# Nanobody side chains at the surface of ApaG

The target was the protein ApaG from Plesiomonas: MQEPTEQARVAVSVEVQPAYVEAQSAPELARFVFTYTVTLHNQSALTLQLRRRYWLLTDANGQQTDIEGEGVVGEQPVLAPGSCYRYTSGTVLPTPVGTLQGHYLMSTPDGHTYQVPIPVFRLAIPHLIQ

The starting binder was a nanobody (VHH) of 117 residues: QVQLQESGGGLVQPGGSLRLSCAASGSIFSILSMGWYRQAPGKQRELVAAILSSGTTGYADSVKGRFTISRDNAKNTVYLQMNSLKPEDTAVYYCTALRAADLGVYWGQGTQVTVSS

Predicted starting complex, target first:
Amino acid sequence: MQEPTEQARVAVSVEVQPAYVEAQSAPELARFVFTYTVTLHNQSALTLQLRRRYWLLTDANGQQTDIEGEGVVGEQPVLAPGSCYRYTSGTVLPTPVGTLQGHYLMSTPDGHTYQVPIPVFRLAIPHLIQ
Amino acid sequence: QVQLQESGGGLVQPGGSLRLSCAASGSIFSILSMGWYRQAPGKQRELVAAILSSGTTGYADSVKGRFTISRDNAKNTVYLQMNSLKPEDTAVYYCTALRAADLGVYWGQGTQVTVSS
Repeated sequence: MQEPTEQARVAVSVEVQPAYVEAQSAPELARFVFTYTVTLHNQSALTLQLRRRYWLLTDANGQQTDIEGEGVVGEQPVLAPGSCYRYTSGTVLPTPVGTLQGHYLMSTPDGHTYQVPIPVFRLAIPHLIQ
Repeated sequence: QVQLQESGGGLVQPGGSLRLSCAASGSIFSILSMGWYRQAPGKQRELVAAILSSGTTGYADSVKGRFTISRDNAKNTVYLQMNSLKPEDTAVYYCTALRAADLGVYWGQGTQVTVSS
């Protein structure tokens, strides 16, 4: 019996919807606040528990910040086959545009682990001319 | 939740200096930004300095070059060094924190700064 490698794909889709939060931003002080709403859809036959998150935040000057921790929003959700999980969190940039990308570490009950990639997405204030 | 405790306010002559401190405690994980607002009598609050989780700082034009915000991550404390103080800087100064998880803005009780002419 072959174990999936850490880089082996598991059928979990990740969709992200970012939004600018004007009320908590202060452009004059180089503070640009965003939310991101993540929808995870477990399209595999495995029961998967989200264990850790890893994010790479890149601002318009190329400055990168690593963000990692256990779970998401204080939870380590268990996704049954075919189930979805959605959450919203925030981030801050010193520039009006940047990107987020990363991965989740998920596990099965028997202890096998999988990395689930988060495709890169743009954070930008409204009306930004690219 | 997050509790913020300011200290370091007081009475100072024009041209003098003060250093404000703000210690954060409680559920302090994932703080995106800390900063200082001030409110003079009869005026609206204004954000005068902020420091992002990345370490990047920003200042209101009225305090640039005179105020410096810094952070000691080991103590979960931010500082506002205020130099070349003017009577216009007289206000209650509030420490704030923005948390990622709930996008909540948390406030200290405030510390009075009085610059007497």

Numbering runs sequentially along each chain, without an antibody scheme. Every structure and every effect on binding described here was computed, and none was measured.

The site on ApaG included the strand residues V33, T35 and G90 to V92, the loop residues L29, R31 and P94, and the helical Q24. The binder approached it with all three CDR loops, while its framework residue L47 rested against target L29. Each variant was compared with the parent, meaning the best design up to that point.

## A50V

The A50V variant was predicted to bind ApaG far more loosely than the parent. A50, in CDR2, had only grazed target L29 and R31, and valine left the complex without a reliable pose. Light contact need not mean spare room: the branched side chain may have crowded this target loop.

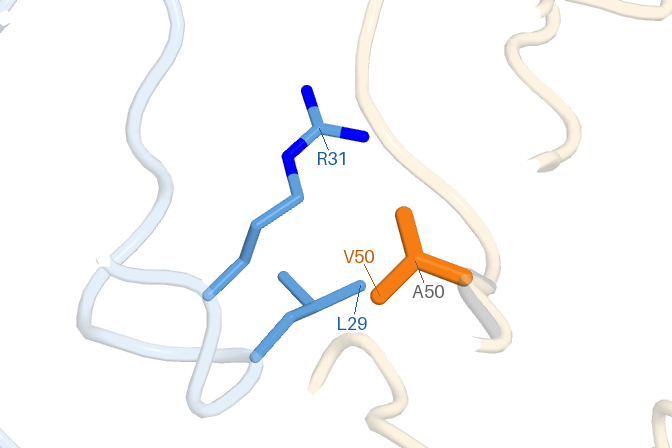
A50V laid onto the parent's pose near target L29 and R31, with the old side chain gray, the new one orange and target residues blue, as in all close-ups. These views use one predicted model apiece and draw its polar contacts as dashes; the text counts only contacts that most of the models share.

## L52Q

L52Q sharply reduced predicted binding. The CDR2 leucine had nestled against target R31, V92 and P94, whereas the glutamine variant could not be placed with confidence. Valine, proline and the hydrocarbon stem of arginine offer a greasy surface, probably a poor match for a polar amide.

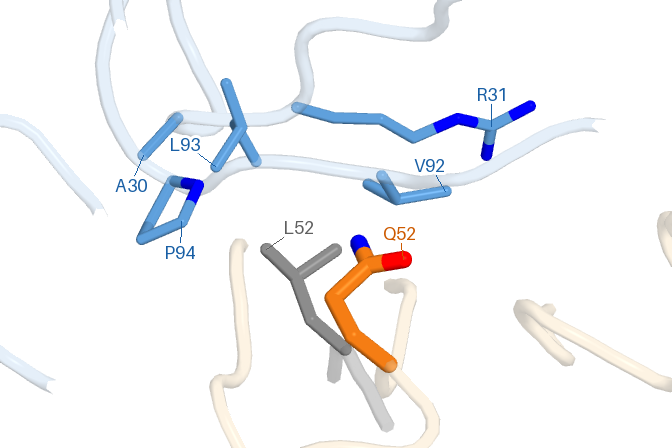
L52Q among target A30, R31, V92, L93 and P94.

## V105N

In the V105N variant, the modelled association was much weaker than in the parent. V105, in CDR3, had leaned on target Q24, and no dependable pose emerged with asparagine. Although amides can hydrogen-bond to each other, nonpolar packing seemed to matter more here.

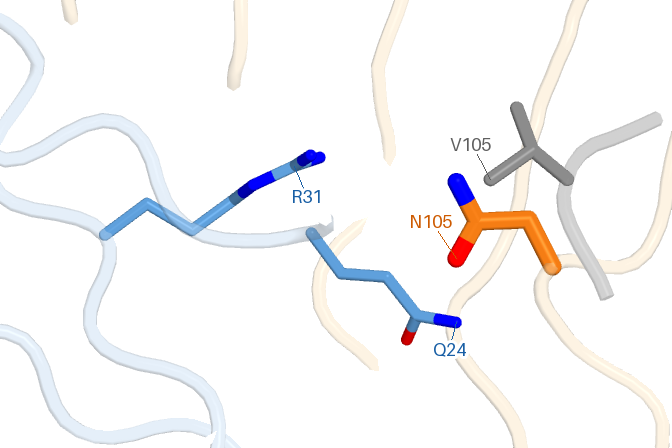
V105N beside target Q24 and R31.

## L52D

Introducing L52D brought a steep decline in predicted binding. Leucine's fit against target R31, V92 and P94 gave way to an uncertain pose. Aspartate might in principle pair with R31, but burying a charge is costly, and this result, like that for glutamine, suggested a need for hydrocarbon.

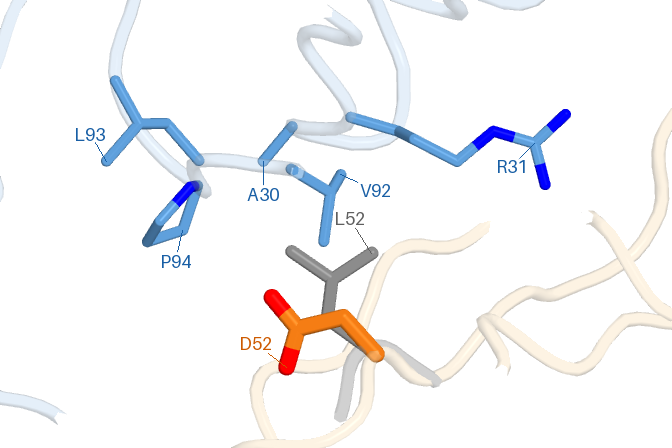
L52D overlaid on the parent's pose, with target A30, R31, V92, L93 and P94.

## A50Y

With A50Y, the binder's computed hold loosened greatly. Alanine's faint contact with target L29 and R31 was replaced by no clear binding arrangement. Since both valine and the much larger tyrosine fared badly, a shortage of space was the simplest reading.

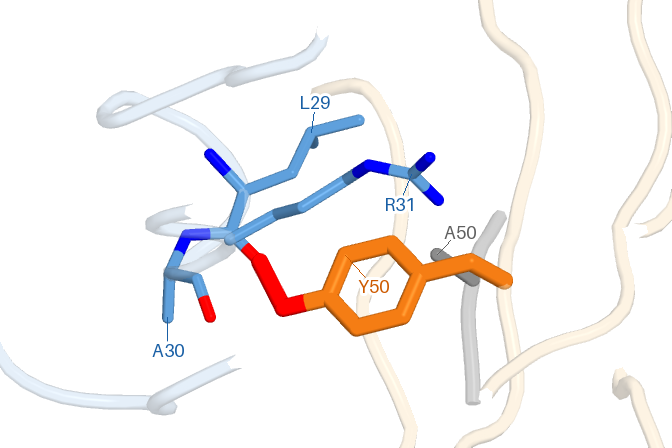
A50Y next to target L29, A30 and R31.

## S54T

S54T was an upgrade to predicted binding. In CDR2, serine had brushed only target T65, while threonine also reached L57, V92 and P94, all lightly. Threonine keeps the hydroxyl and adds a methyl group, which plausibly suited these nonpolar neighbours. This variant became the parent.

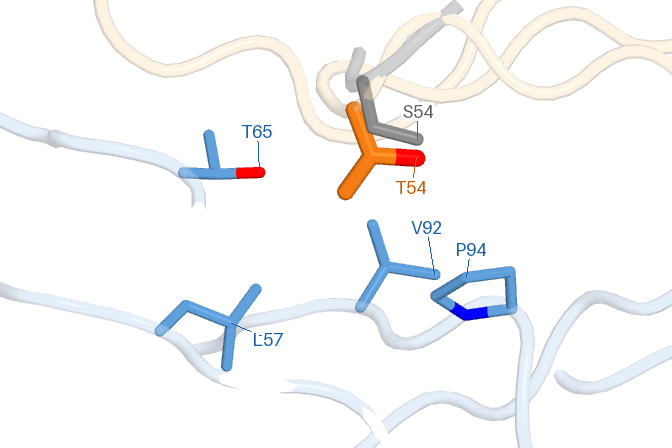
S54T with target L57, T65, V92 and P94.

## L32N

The L32N variant was expected to bind much more weakly than its new parent. L32, in CDR1, had lain against the target strand at G90, T91 and V92, and asparagine yielded no trustworthy pose. Glycine leaves a strand's surface exposed, and leucine probably covered it better than a shorter, polar residue could.

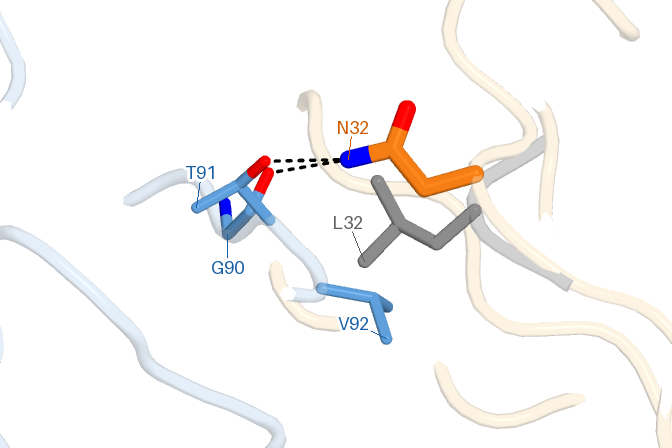
L32N against target G90, T91 and V92.

## S53R

S53R left predicted binding about where it was. The CDR2 serine had skimmed target V92, whereas the longer arginine packed against target I67. The new contact brought no net benefit, perhaps because ordering a flexible side chain has its own cost. The parent kept serine.

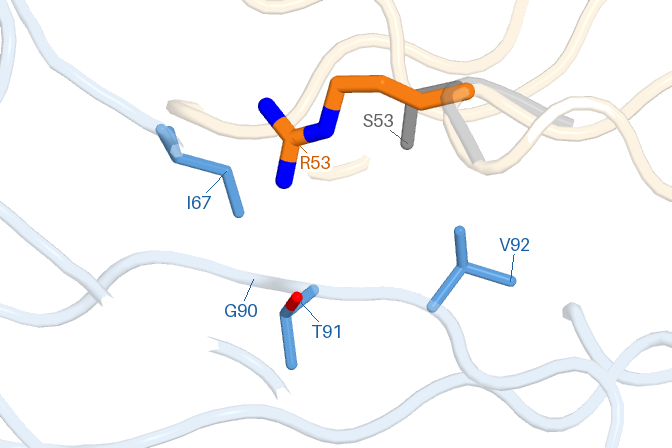
Binder change S53R near target I67, G90, T91 and V92.

## L98V

In the L98V variant, the computed interaction was far weaker than in the parent. L98, in CDR3, had packed against target Q24 and V33, and with valine the pose became unreliable. Both residues are hydrophobic, so the likely issue was shape: valine is shorter and branches closer to the backbone.

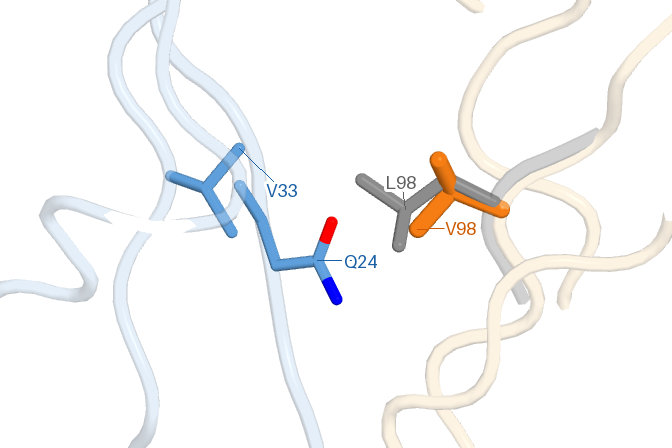
L98V superimposed on the parent's pose beside target Q24 and V33.

## L32Y

L32Y produced a large drop in expected binding. Leucine had covered target G90, T91 and V92, but the tyrosine variant found no convincing placement. Taken with asparagine, this suggested that the strand called for a nonpolar side chain of moderate size, with a rigid aromatic ring being too bulky.

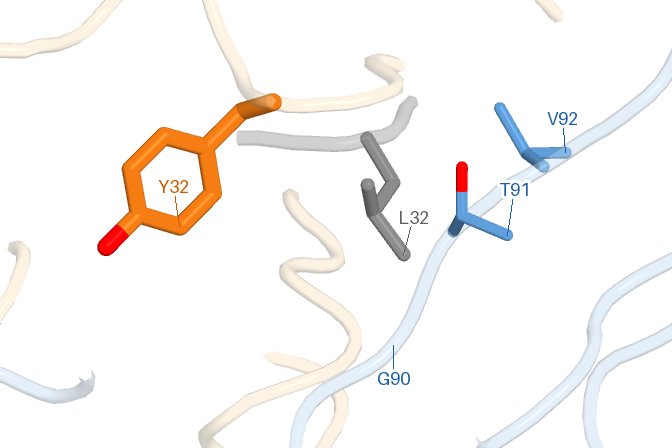
L32Y laid onto the parent's pose at target G90, T91 and V92.

## S30H

With S30H, the binder's modelled grip was essentially unchanged. The CDR1 serine had formed a hydrogen bond to target R53, which histidine only brushed. That bond apparently contributed little, as can happen when water competes for the same partners. The change was not carried forward.

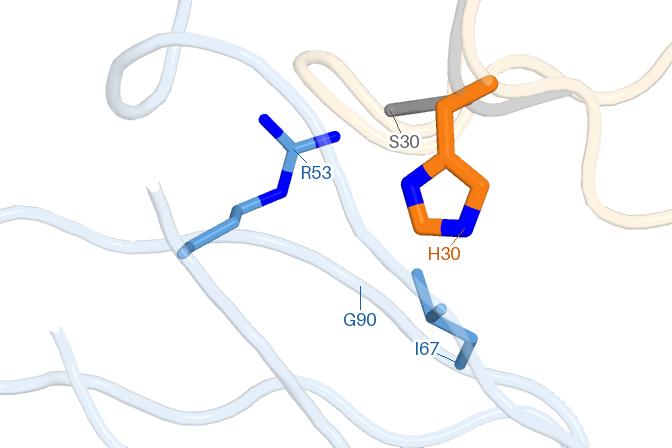
S30H near target R53, I67 and G90.

## G58F

G58F was a major downgrade to predicted binding. G58, in CDR2, had just reached target L29, and phenylalanine left the pose unresolved. A ring could in principle pack well on leucine, but there may have been no room for one beside this target loop.

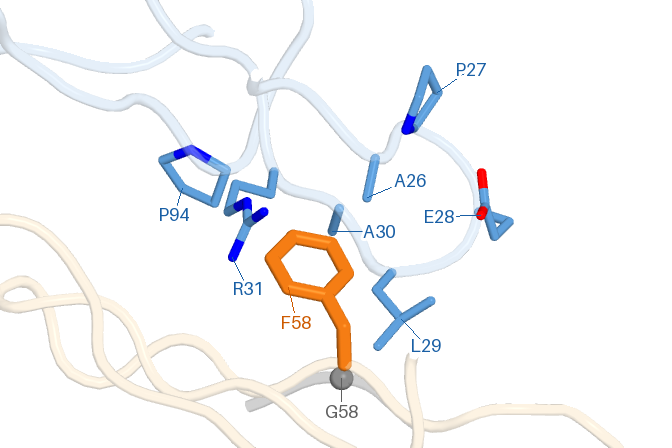
G58F overlaid on the parent's pose, with target residues A26 to R31 and P94.

## A101E

The A101E variant was predicted to bind more tightly than the parent. In CDR3, alanine had lightly touched target T88 and S89, while glutamate packed against V73 in a loop. No salt bridge appeared, so the gain may have come from the reach of its hydrocarbon stem. This variant, which retained S54T, became the parent.

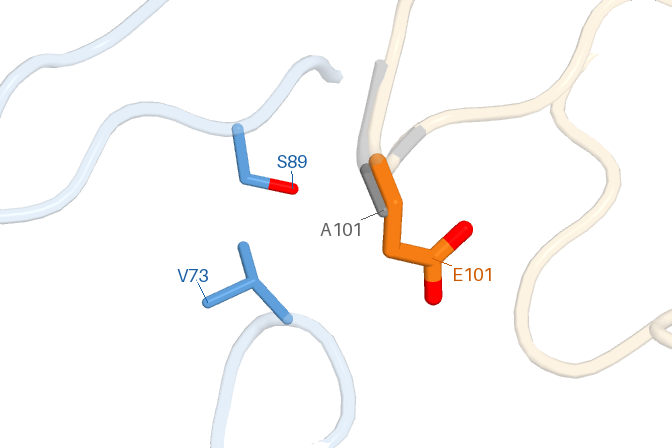
A101E beside target V73 and S89.

## G58R

G58R cut predicted binding severely. Glycine's marginal contact with target L29 again gave way to an ill-defined pose. Arginine and phenylalanine differ in chemistry but share bulk, pointing to limited space or to a backbone shape that needed glycine.

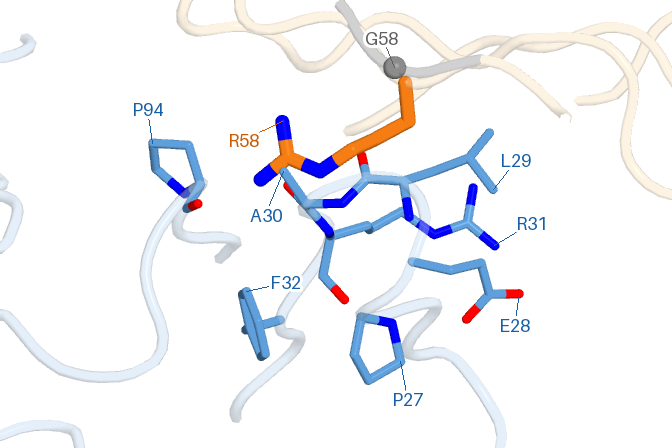
G58R superimposed on the parent's pose, with target residues P27 to F32 and P94.

## T56S

In the T56S variant, the modelled association was stronger than in the parent. Threonine and serine both packed against target P94 from CDR2, so the contacts did not explain the gain. The change was kept, joining S54T and A101E in the parent.

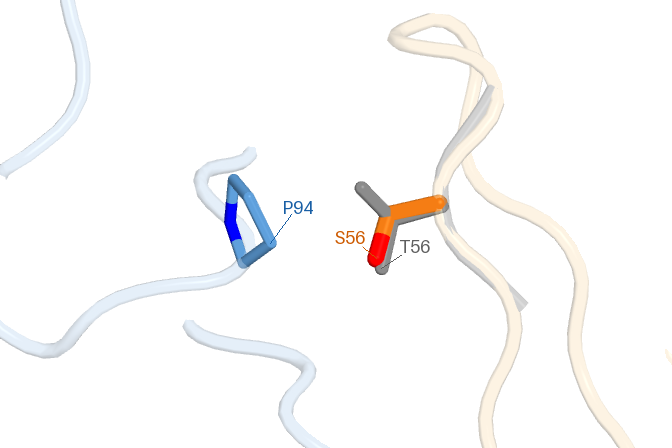
T56S against target P94.

## L52G

Introducing L52G led to a large loss of computed binding. Glycine removed the side chain that had packed on target R31, V92 and P94, and no credible pose remained. Glutamine, aspartate and glycine all lack leucine's nonpolar bulk, the likeliest common cause of their results.

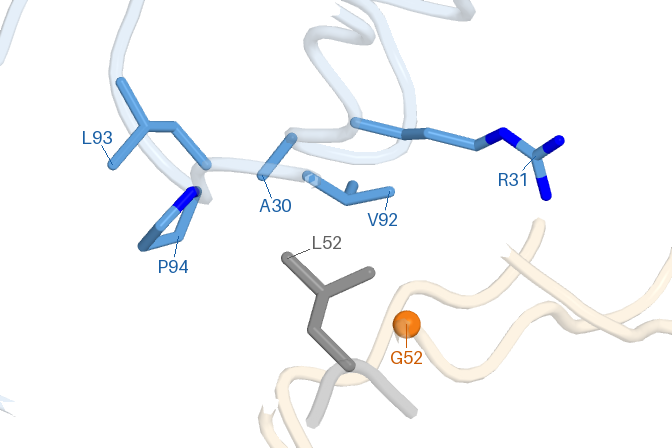
L52G among target A30, R31, V92, L93 and P94.

## S33T

With S33T, the binder's predicted hold slackened considerably. The CDR1 serine had hydrogen-bonded to target R31, whereas threonine packed against it without that bond. The extra methyl may have turned the hydroxyl away from its partner. The same substitution had helped at position 54, showing how much a conservative change depends on its surroundings. The parent kept serine.

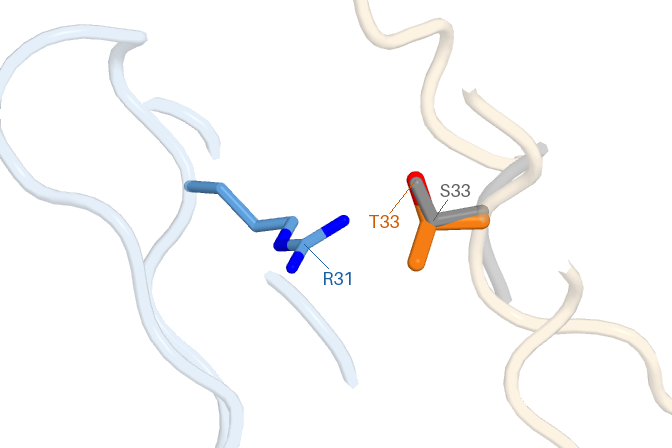
S33T beside target R31.

## The final design

The best design overall carried S54T/T56S/A101E: QVQLQESGGGLVQPGGSLRLSCAASGSIFSILSMGWYRQAPGKQRELVAAILSTGSTGYADSVKGRFTISRDNAKNTVYLQMNSLKPEDTAVYYCTALRAEDLGVYWGQGTQVTVSS

Its interface was modelled with confidence, and its predicted binding was far better than that of the starting nanobody.

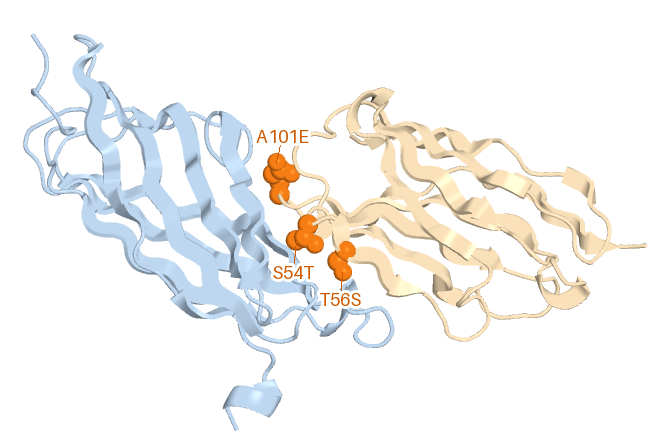
The final complex, with the target pale blue, the binder pale orange and the side chains that differ from the start as orange spheres.

## What ApaG wants from a binder

The predictions favored aliphatic side chains at the heart of the interface: binder L32 on target G90 to V92, L52 on R31, V92 and P94, L98 on Q24 and V33, and V105 near Q24. They also favored serine at binder position 33, hydrogen-bonded to target R31.

Other contacts persisted but were never varied. Binder L47 packed on target L29, and A100 made a backbone hydrogen bond with G90. Binder L103 made a backbone hydrogen bond to Q24 and, in the final design, packed against target V21, V33 and T35.

Predicted gains came from threonine at binder position 54, serine at 56 and glutamate at 101, while positions 30 and 53 tolerated the substitutions tried. The models argued against enlarging A50 or G58 beside the target's L29 loop, making the central aliphatic residues polar, changing the size of the leucines at 32, 52 and 98, or giving up the hydrogen bond from S33.